The starting design is an 81-residue minibinder that sits against a DUF306 domain-containing protein from Branchiibius, pairing its first strand with a strand of the target and laying its fourth helix across the neighbouring sheet. All structures and binding effects described here come from computational prediction, not from experiment.

Target sequence: MTDGFKPYEEPTADVVGALNGRSFVSSTVTGHDLVADSSISLSFEDGRLAARPGCNNYSGPVAVTDGKIAWSGPAISTRMACSEELMAQDDWFSQLLTDGAELSVGDNALTLTAGDVTLEFSELQPQDEV

Starting binder sequence: GLLSKEEKEELREFKRFIIYLRIVEEKFKKQGKKFEFEIINPDKGTRKEVSVDDLQKHPKEYAKYGRDFKNAADRVLKNNQ

The two are predicted to dock like this:
Amino acid sequence: MTDGFKPYEEPTADVVGALNGRSFVSSTVTGHDLVADSSISLSFEDGRLAARPGCNNYSGPVAVTDGKIAWSGPAISTRMACSEELMAQDDWFSQLLTDGAELSVGDNALTLTAGDVTLEFSELQPQDEV
Amino acid sequence: GLLSKEEKEELREFKRFIIYLRIVEEKFKKQGKKFEFEIINPDKGTRKEVSVDDLQKHPKEYAKYGRDFKNAADRVLKNNQ
Repeated sequence: MTDGFKPYEEPTADVVGALNGRSFVSSTVTGHDLVADSSISLSFEDGRLAARPGCNNYSGPVAVTDGKIAWSGPAISTRMACSEELMAQDDWFSQLLTDGAELSVGDNALTLTAGDVTLEFSELQPQDEV
Repeated sequence: GLLSKEEKEELREFKRFIIYLRIVEEKFKKQGKKFEFEIINPDKGTRKEVSVDDLQKHPKEYAKYGRDFKNAADRVLKNNQ
């Protein structure tokens, strides 16, 4: 194991690189209830994730290690007041990325899995951003 | 020690951004609302609140996160228009 082991996150930079320029919005979430009529949006750029999990906007570097995506350095968020439920959703999602979530990337989809929670996302196409 | 050329440019850009954040903060203040940030430390899962005052007083400490501060703030600016 020691001979082929990379000392840090170099392989994960390549995986995150494949996400760069792509954006996603939550479609189906199981194991946890999102606030009614809310969604989670994700955008990847230059090895960074910009997320709006409910109310506030987050941005930080991410890396994939052993199939799990997580914040790989300090993440910055706004702290604007919204409903307690939306702010709790922000905190919940941010903690999920602090702990790390299993990542699966499809042609037009992204799935995050952590314990009993599964978050399915649909990719936003340029025409959908009109 | 002196900052590198790249670090000096980064700091200068961040200081310009802080001036802009003051304008945004003032708009929110008129509405009775706060405009602040939070830093999430992944190693500890801890969170630290950071005000625009903190950024202005210690810009060297925060300049390396300037892109993320900007990314987080840009969505607020669009939604508040």

The backbones of binder Glu36, Glu38 and Ile40 form hydrogen bonds with those of target Arg79, Ser77 and Ala75. Binder Phe37, Ile39, Tyr65 and Phe69 gather around target Ile76, while binder Asp68 makes polar contacts with target Arg48, Ser59 and Gly60. Each step makes replacements in the working design, meaning the best binder so far.

The first step puts lysine in place of Gln31, after which the target is predicted to be bound about as well as before. Neither side chain at this position in the first helix makes steady contact with the target, so the new charge has no evident partner there. The replacement is not kept.

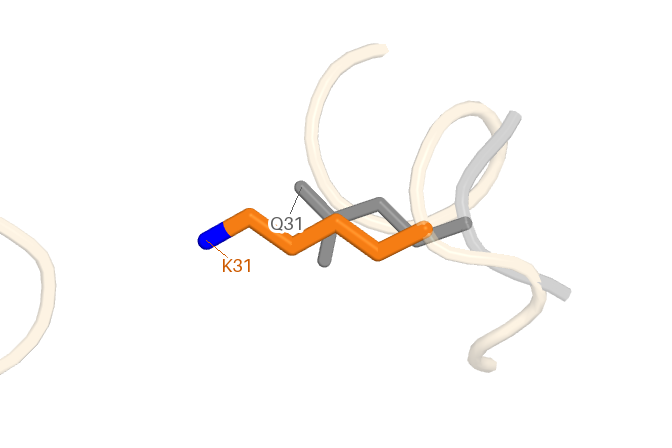
Lysine in place of binder Gln31, with the old side chain gray and the new one orange; target residues, blue in close-ups, are too distant to appear here. Throughout, dashed lines are the polar contacts of just the one model drawn; the text counts only contacts that most of the models share.

With threonine in place of Glu38, leucine in place of Ile40, methionine in place of Tyr65 and histidine in place of Arg67, the binder's predicted grip is about the same. Both strand positions keep their backbone hydrogen bonds, which need no particular side chain. Position 38 gives up its salt bridge to target Arg79, but binder Glu36 takes it over. Leu40 loses target Tyr58, Met65 loses target Pro74 while staying on target Ile76, and His67 lacks the salt bridges to target Glu45 and Asp46. These contacts seem dispensable in this combination, and the working design stands.

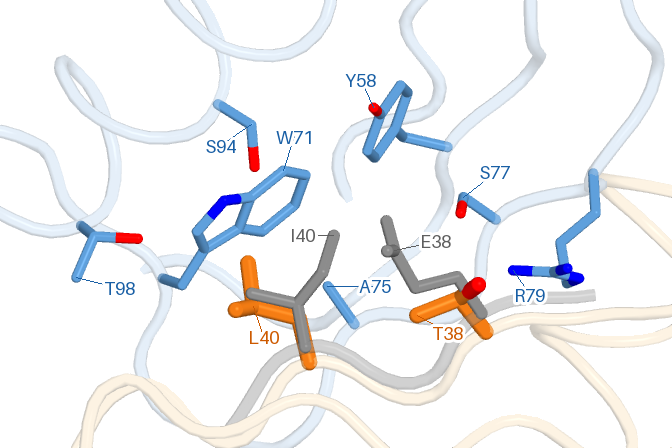
Leucine in place of binder Ile40 and threonine in place of Glu38, near target Tyr58, Ala75, Ser77 and Arg79.

Combining tyrosine in place of Pro42, histidine in place of Arg67, asparagine in place of Asp68 and serine in place of Arg75 is a predicted loss for binding. Tyr42, in a loop, gains a hydrogen bond to target Ser94, and Ser75 gains one to target Asn57. Neutral Asn68, however, loses the salt bridge to target Arg48 and the bond to the backbone of target Gly60. Since His67 is tolerated in the previous step, position 68 is a plausible cause, though it is not isolated.

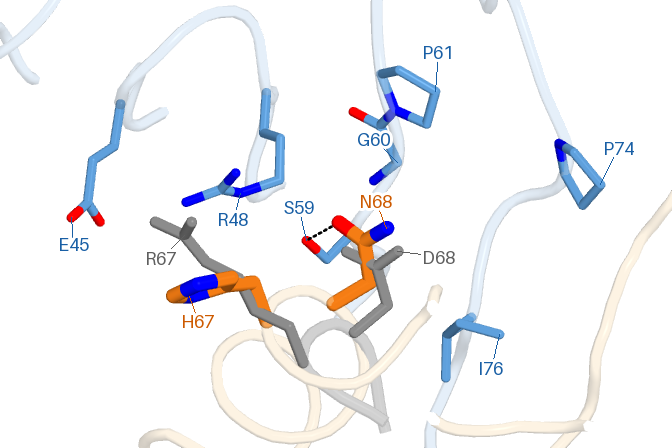
Asparagine in place of binder Asp68 and histidine in place of Arg67, near target Glu45, Arg48, Ser59 and Gly60.

The variant with only leucine in place of Asp68 looks, in the prediction, like a worse binder than the working design. Leucine still rests against target Arg48 and Ile76, but it can neither pair with the arginine's charge nor accept hydrogen bonds from target Ser59 and Gly60. Nearby binder Tyr65 and Arg67 also lose contacts. Packing alone apparently cannot stand in for the carboxylate.

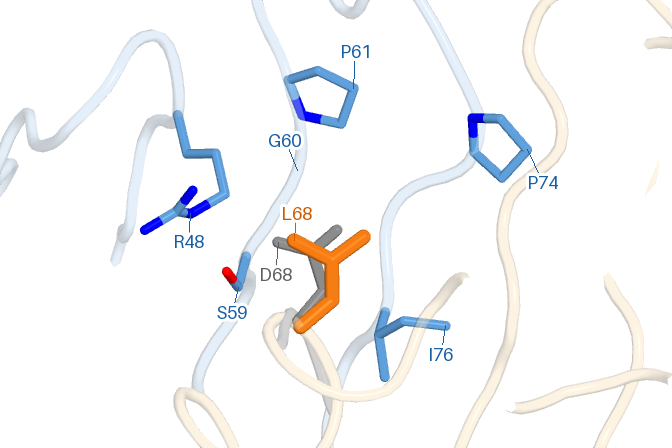
Leucine in place of binder Asp68, among target Arg48, Ser59, Gly60 and Ile76.

With phenylalanine in place of Tyr65, lysine in place of Arg67, tyrosine in place of Phe69 and serine in place of Ala72, the binder is expected to hold the target less firmly. Both aromatic rings keep their partners, Lys67 retains only the salt bridge to target Asp46, and Ser72 adds a hydrogen bond to the backbone of target Asn57. Shielding the new hydroxyls at 69 and 72 from water may be costly, but the contacts offer no clear explanation.

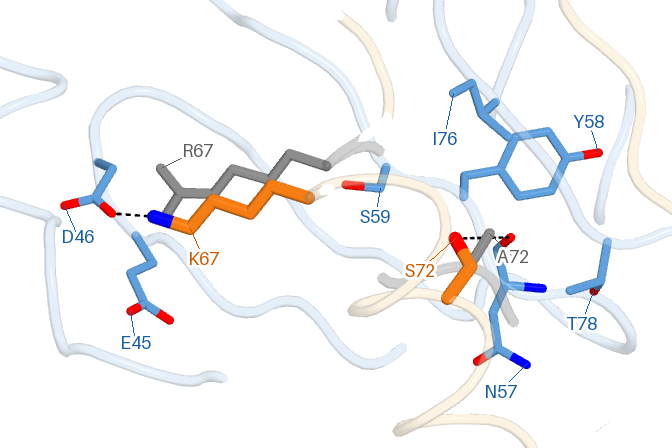
Serine in place of binder Ala72 and lysine in place of Arg67, near target Glu45, Asp46, Asn57 and Ser59.

Once lysine stands in place of Phe69, the target is predicted to be bound far worse. The phenylalanine, on the fourth helix, belongs to the hydrophobic cluster around target Ile76. The variant cannot be placed reliably on the target, so its contacts are unknown, but a charge in this nonpolar setting probably disrupts the cluster.

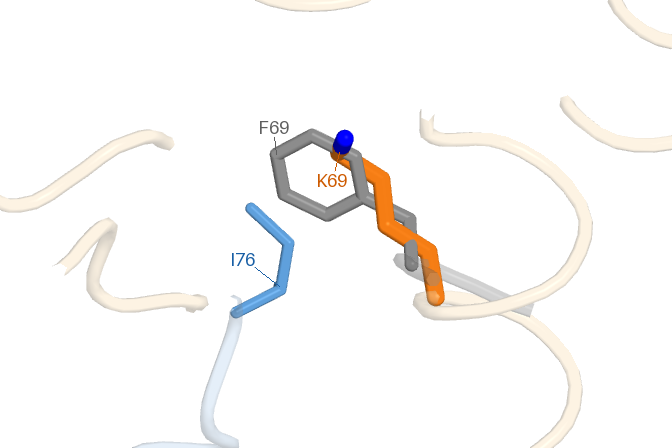
Lysine in place of binder Phe69, beside target Ile76.

With tyrosine in place of Glu36, leucine in place of Ile40, methionine in place of Tyr65 and asparagine in place of Ala73, the modelled grip is far worse. The backbone bonds at 36 and 40 survive, but the binder shifts, and its Arg67 loses contacts with target Glu45, Asp46 and Arg48. Leu40 and Met65 are tolerated in the second step, which points toward the other two replacements. Ala73 only grazes target Thr78, and asparagine, which makes no steady contact, may fit the helix poorly.

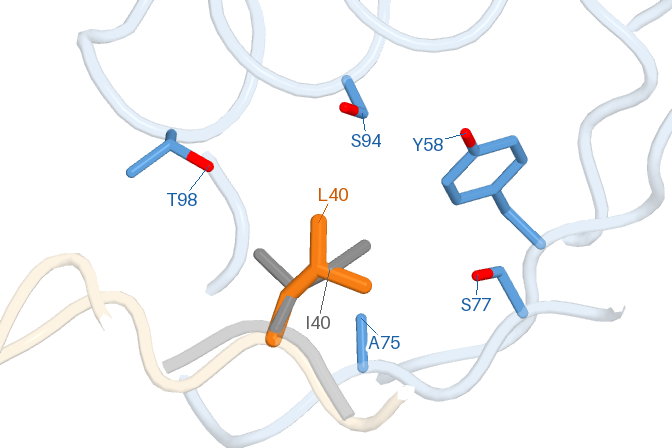
Leucine in place of binder Ile40, near target Tyr58, Ala75 and Ser77.

Introducing threonine in place of Phe37, isoleucine in place of Glu38, histidine in place of Arg67 and tyrosine in place of Asn79 is a large computed loss for binding. Thr37 still touches target Ile76 but no longer reaches target Thr78, and positions 38 and 67 lose their salt bridges. New contacts from binder Tyr79 to target Ser41 and Arg52 do not compensate. Removing the large ring from the strand is a likely contributor, although the four effects cannot be separated.

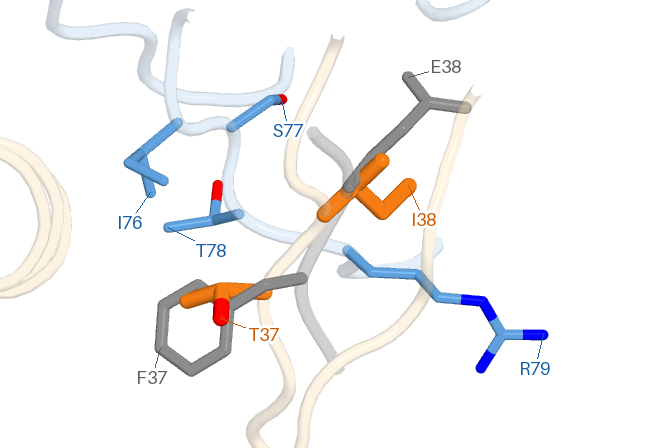
Isoleucine in place of binder Glu38 and threonine in place of Phe37, along target Ile76, Ser77, Thr78 and Arg79.

The variant with lysine in place of Asn79 looks neither better nor worse than the working design in predicted binding, and is set aside. Where the asparagine on the fourth helix just brushes target Arg52, the longer lysine lies against it. Repulsion between the positive charges may cancel the benefit of that packing.

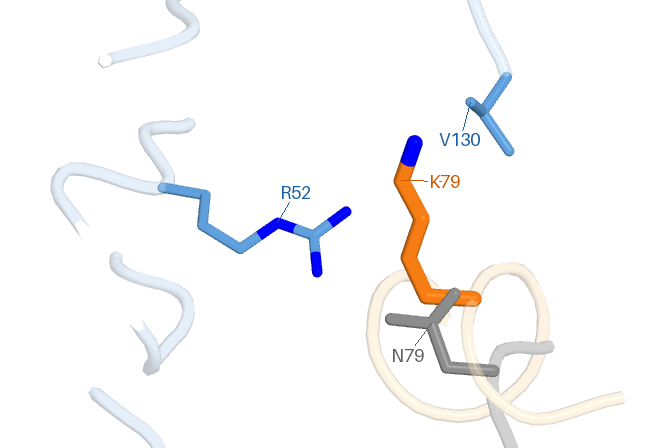
Lysine in place of binder Asn79, near target Arg52 and Val130.

With isoleucine in place of Pro42, histidine in place of Arg67, threonine in place of Asp68 and lysine in place of Ala72, the binder is predicted to hold the target far less firmly. No dependable arrangement of the complex emerges, so only the old contacts offer clues. The carboxylate facing target Arg48 is gone, and a long, charged side chain occupies the spot where a small alanine meets target Asn57. Either could contribute, as could removing the proline from beside target Trp71.

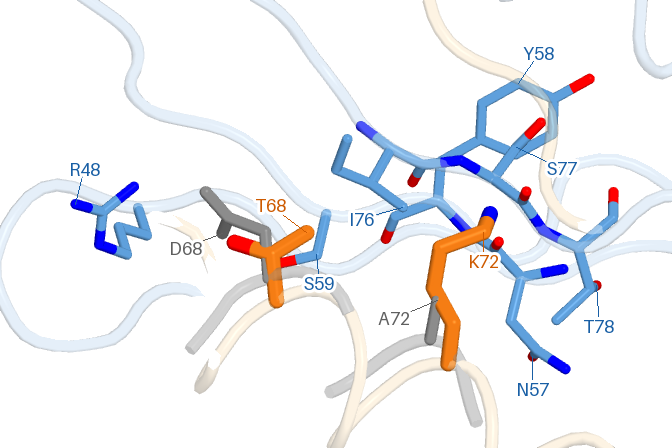
Threonine in place of binder Asp68 and lysine in place of Ala72, overlaid on the earlier design's pose near target Arg48, Asn57, Ser59 and Ile76.

With aspartate in place of Glu36, the target is expected to be bound about as well as by the working design, which stays unchanged. This loop residue keeps its backbone bond to target Arg79 and gains a salt bridge to it, while binder Glu38 loses its own. The arginine seems simply to exchange acidic partners.

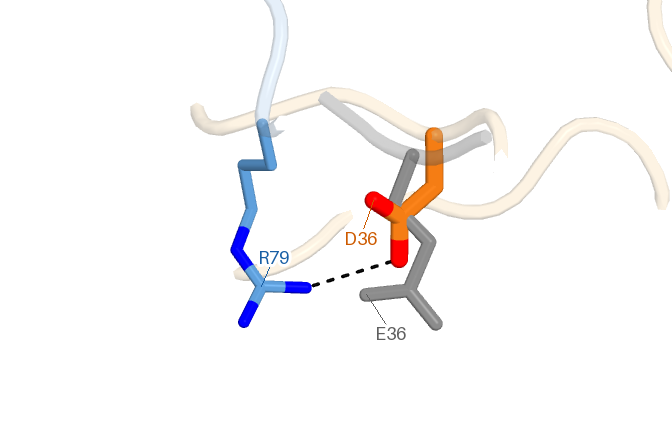
Aspartate in place of binder Glu36, beside target Arg79.

With glutamate in place of Val76, the binder is predicted to grip the target better. Valine, on the fourth helix, touches only target Thr78. Glutamate keeps that contact, extends to target Met80 and forms hydrogen bonds with target Asn57 and Thr78. Binder Lys33 also meets target Met80, and binder Asn79 bonds to target Asn57. The longer side chain appears to engage surface that valine cannot reach, and this variant becomes the working design.

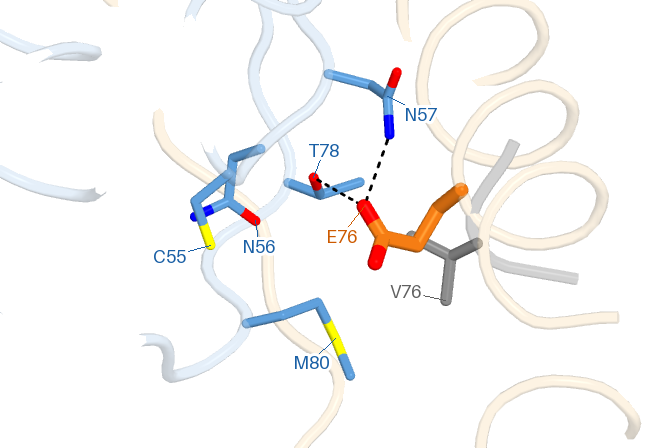
Glutamate in place of binder Val76, near target Asn57, Thr78 and Met80.

Adding aspartate in place of Asn41, lysine in place of Arg67, tyrosine in place of Glu76 and glutamine in place of Asn79 is a predicted gain for binding. Tyr76 gives up the glutamate's hydrogen bonds but packs across target Asn57, Thr78 and Met80, suggesting that reach matters more here than charge. Binder Gln79 keeps the bond to target Asn57, and binder Phe37 and Ala72 now touch target Ser77. Neither Asp41 nor Lys67 contacts the target steadily, so the salt bridge to target Asp46 is lost. No single replacement can take the credit, and all four pass into the working design.

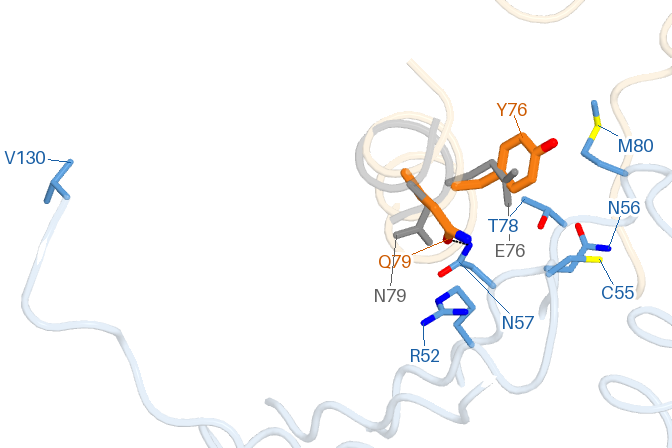
Tyrosine in place of binder Glu76 and glutamine in place of Asn79, near target Arg52, Asn57, Thr78 and Met80.

The variant with threonine in place of Glu38, threonine in place of Arg47, glutamine in place of Asn71 and asparagine in place of Gln79 looks, as modelled, like neither a better nor a worse binder. Thr38 keeps only its backbone bond, Thr47 on the second strand loses target Asp91 and Ser94, and Asn79 lacks the bond to target Asn57. Gln71 preserves the bond to target Ser59 and adds packing there and on target Ala50. The lost contacts may be worth little, or the packing may offset them. None of these replacements is kept.

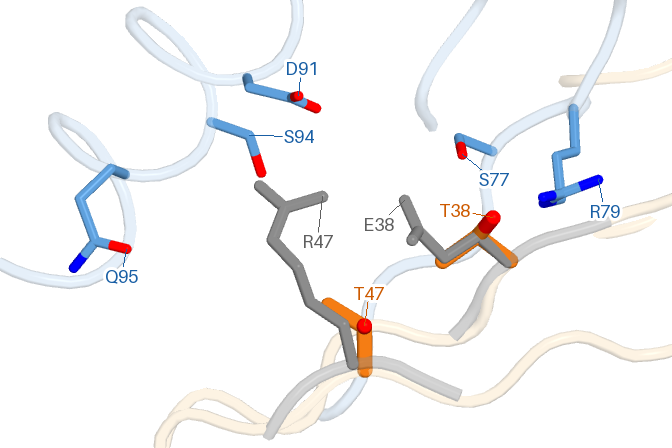
Threonine in place of both binder Glu38 and Arg47, near target Ser77, Arg79, Asp91 and Ser94.

With tryptophan in place of Phe28, the binder is computed to hold the target about as firmly. Either ring reaches from the first helix to target Met80. Binder Lys33 gains contact with that methionine as binder Phe35 loses it, so the extra bulk seems only to redistribute the packing. Phenylalanine stays.

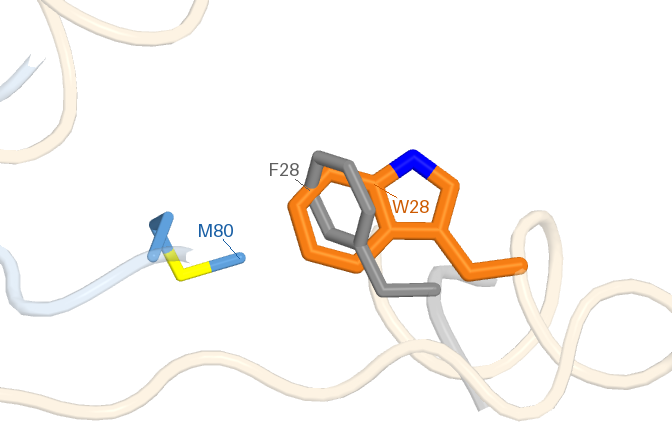
Tryptophan in place of binder Phe28, beside target Met80.

Following a step with glycine in place of Phe35, glycine in place of Glu49, histidine in place of Asn71 and asparagine in place of Ala73, the target is predicted to be bound far worse. The glycines remove the loop's packing against target Met80 and the second strand's salt bridge to target Arg79, and they may loosen the binder's fold. His71 keeps the hydrogen bond to target Ser59. Asn73 scarcely meets target Thr78, yet it appears for a second time in a large predicted loss, which makes it suspect without establishing blame.

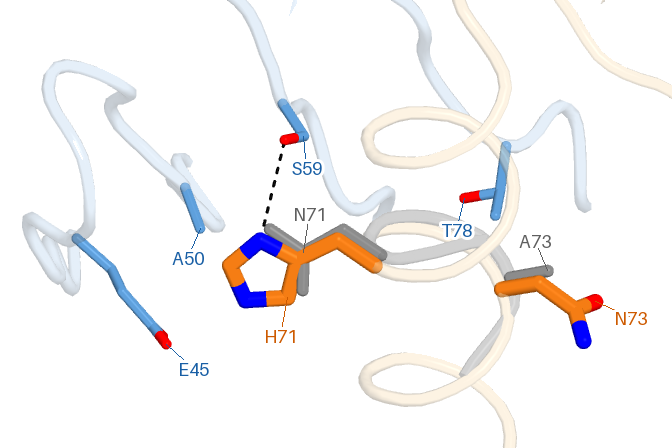
Histidine in place of binder Asn71 and asparagine in place of Ala73, near target Glu45, Ala50, Ser59 and Thr78.

The best design overall comes from the thirteenth step. Relative to the start, it carries aspartate in place of Asn41, lysine in place of Arg67, tyrosine in place of Val76 and glutamine in place of Asn79. It is predicted to bind better than the starting design, through a confidently modelled interface.

Final binder sequence: GLLSKEEKEELREFKRFIIYLRIVEEKFKKQGKKFEFEIIDPDKGTRKEVSVDDLQKHPKEYAKYGKDFKNAADRYLKQNQ

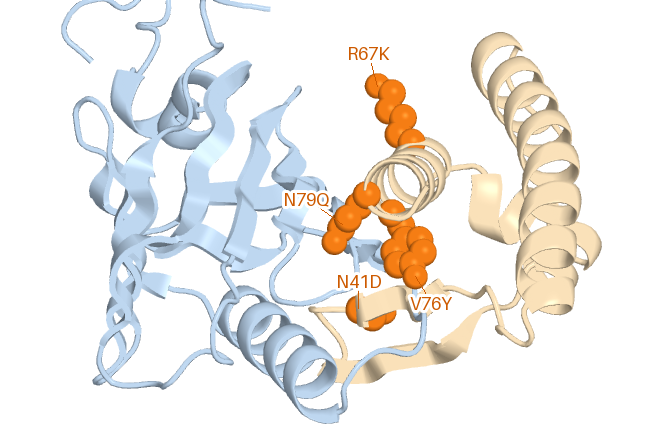
The whole final complex, with the target pale blue, the binder pale orange and the side chains that differ from the start as orange spheres.

The predictions favor a binder that pairs its backbone at positions 36, 38 and 40 with the target and surrounds target Ile76 with hydrophobic side chains, notably Phe69, with Phe37 probably helping alongside. They favor aspartate at binder position 68, facing target Arg48 and Ser59, and a long side chain at binder position 76 that reaches target Asn57, Thr78 and Met80: glutamate helps on its own, and tyrosine does so as part of the best combination. Binder positions 28, 31, 38, 67 and 79 allow more latitude, and the salt bridges from 38 and 67 seem expendable. The clearest things to avoid are lysine at 69 and loss of the carboxylate at 68. Less certainly, because the evidence comes from combined replacements, the predictions also disfavor removing the rings at 35 and 37 or putting larger, polar residues in place of the alanines at 72 and 73.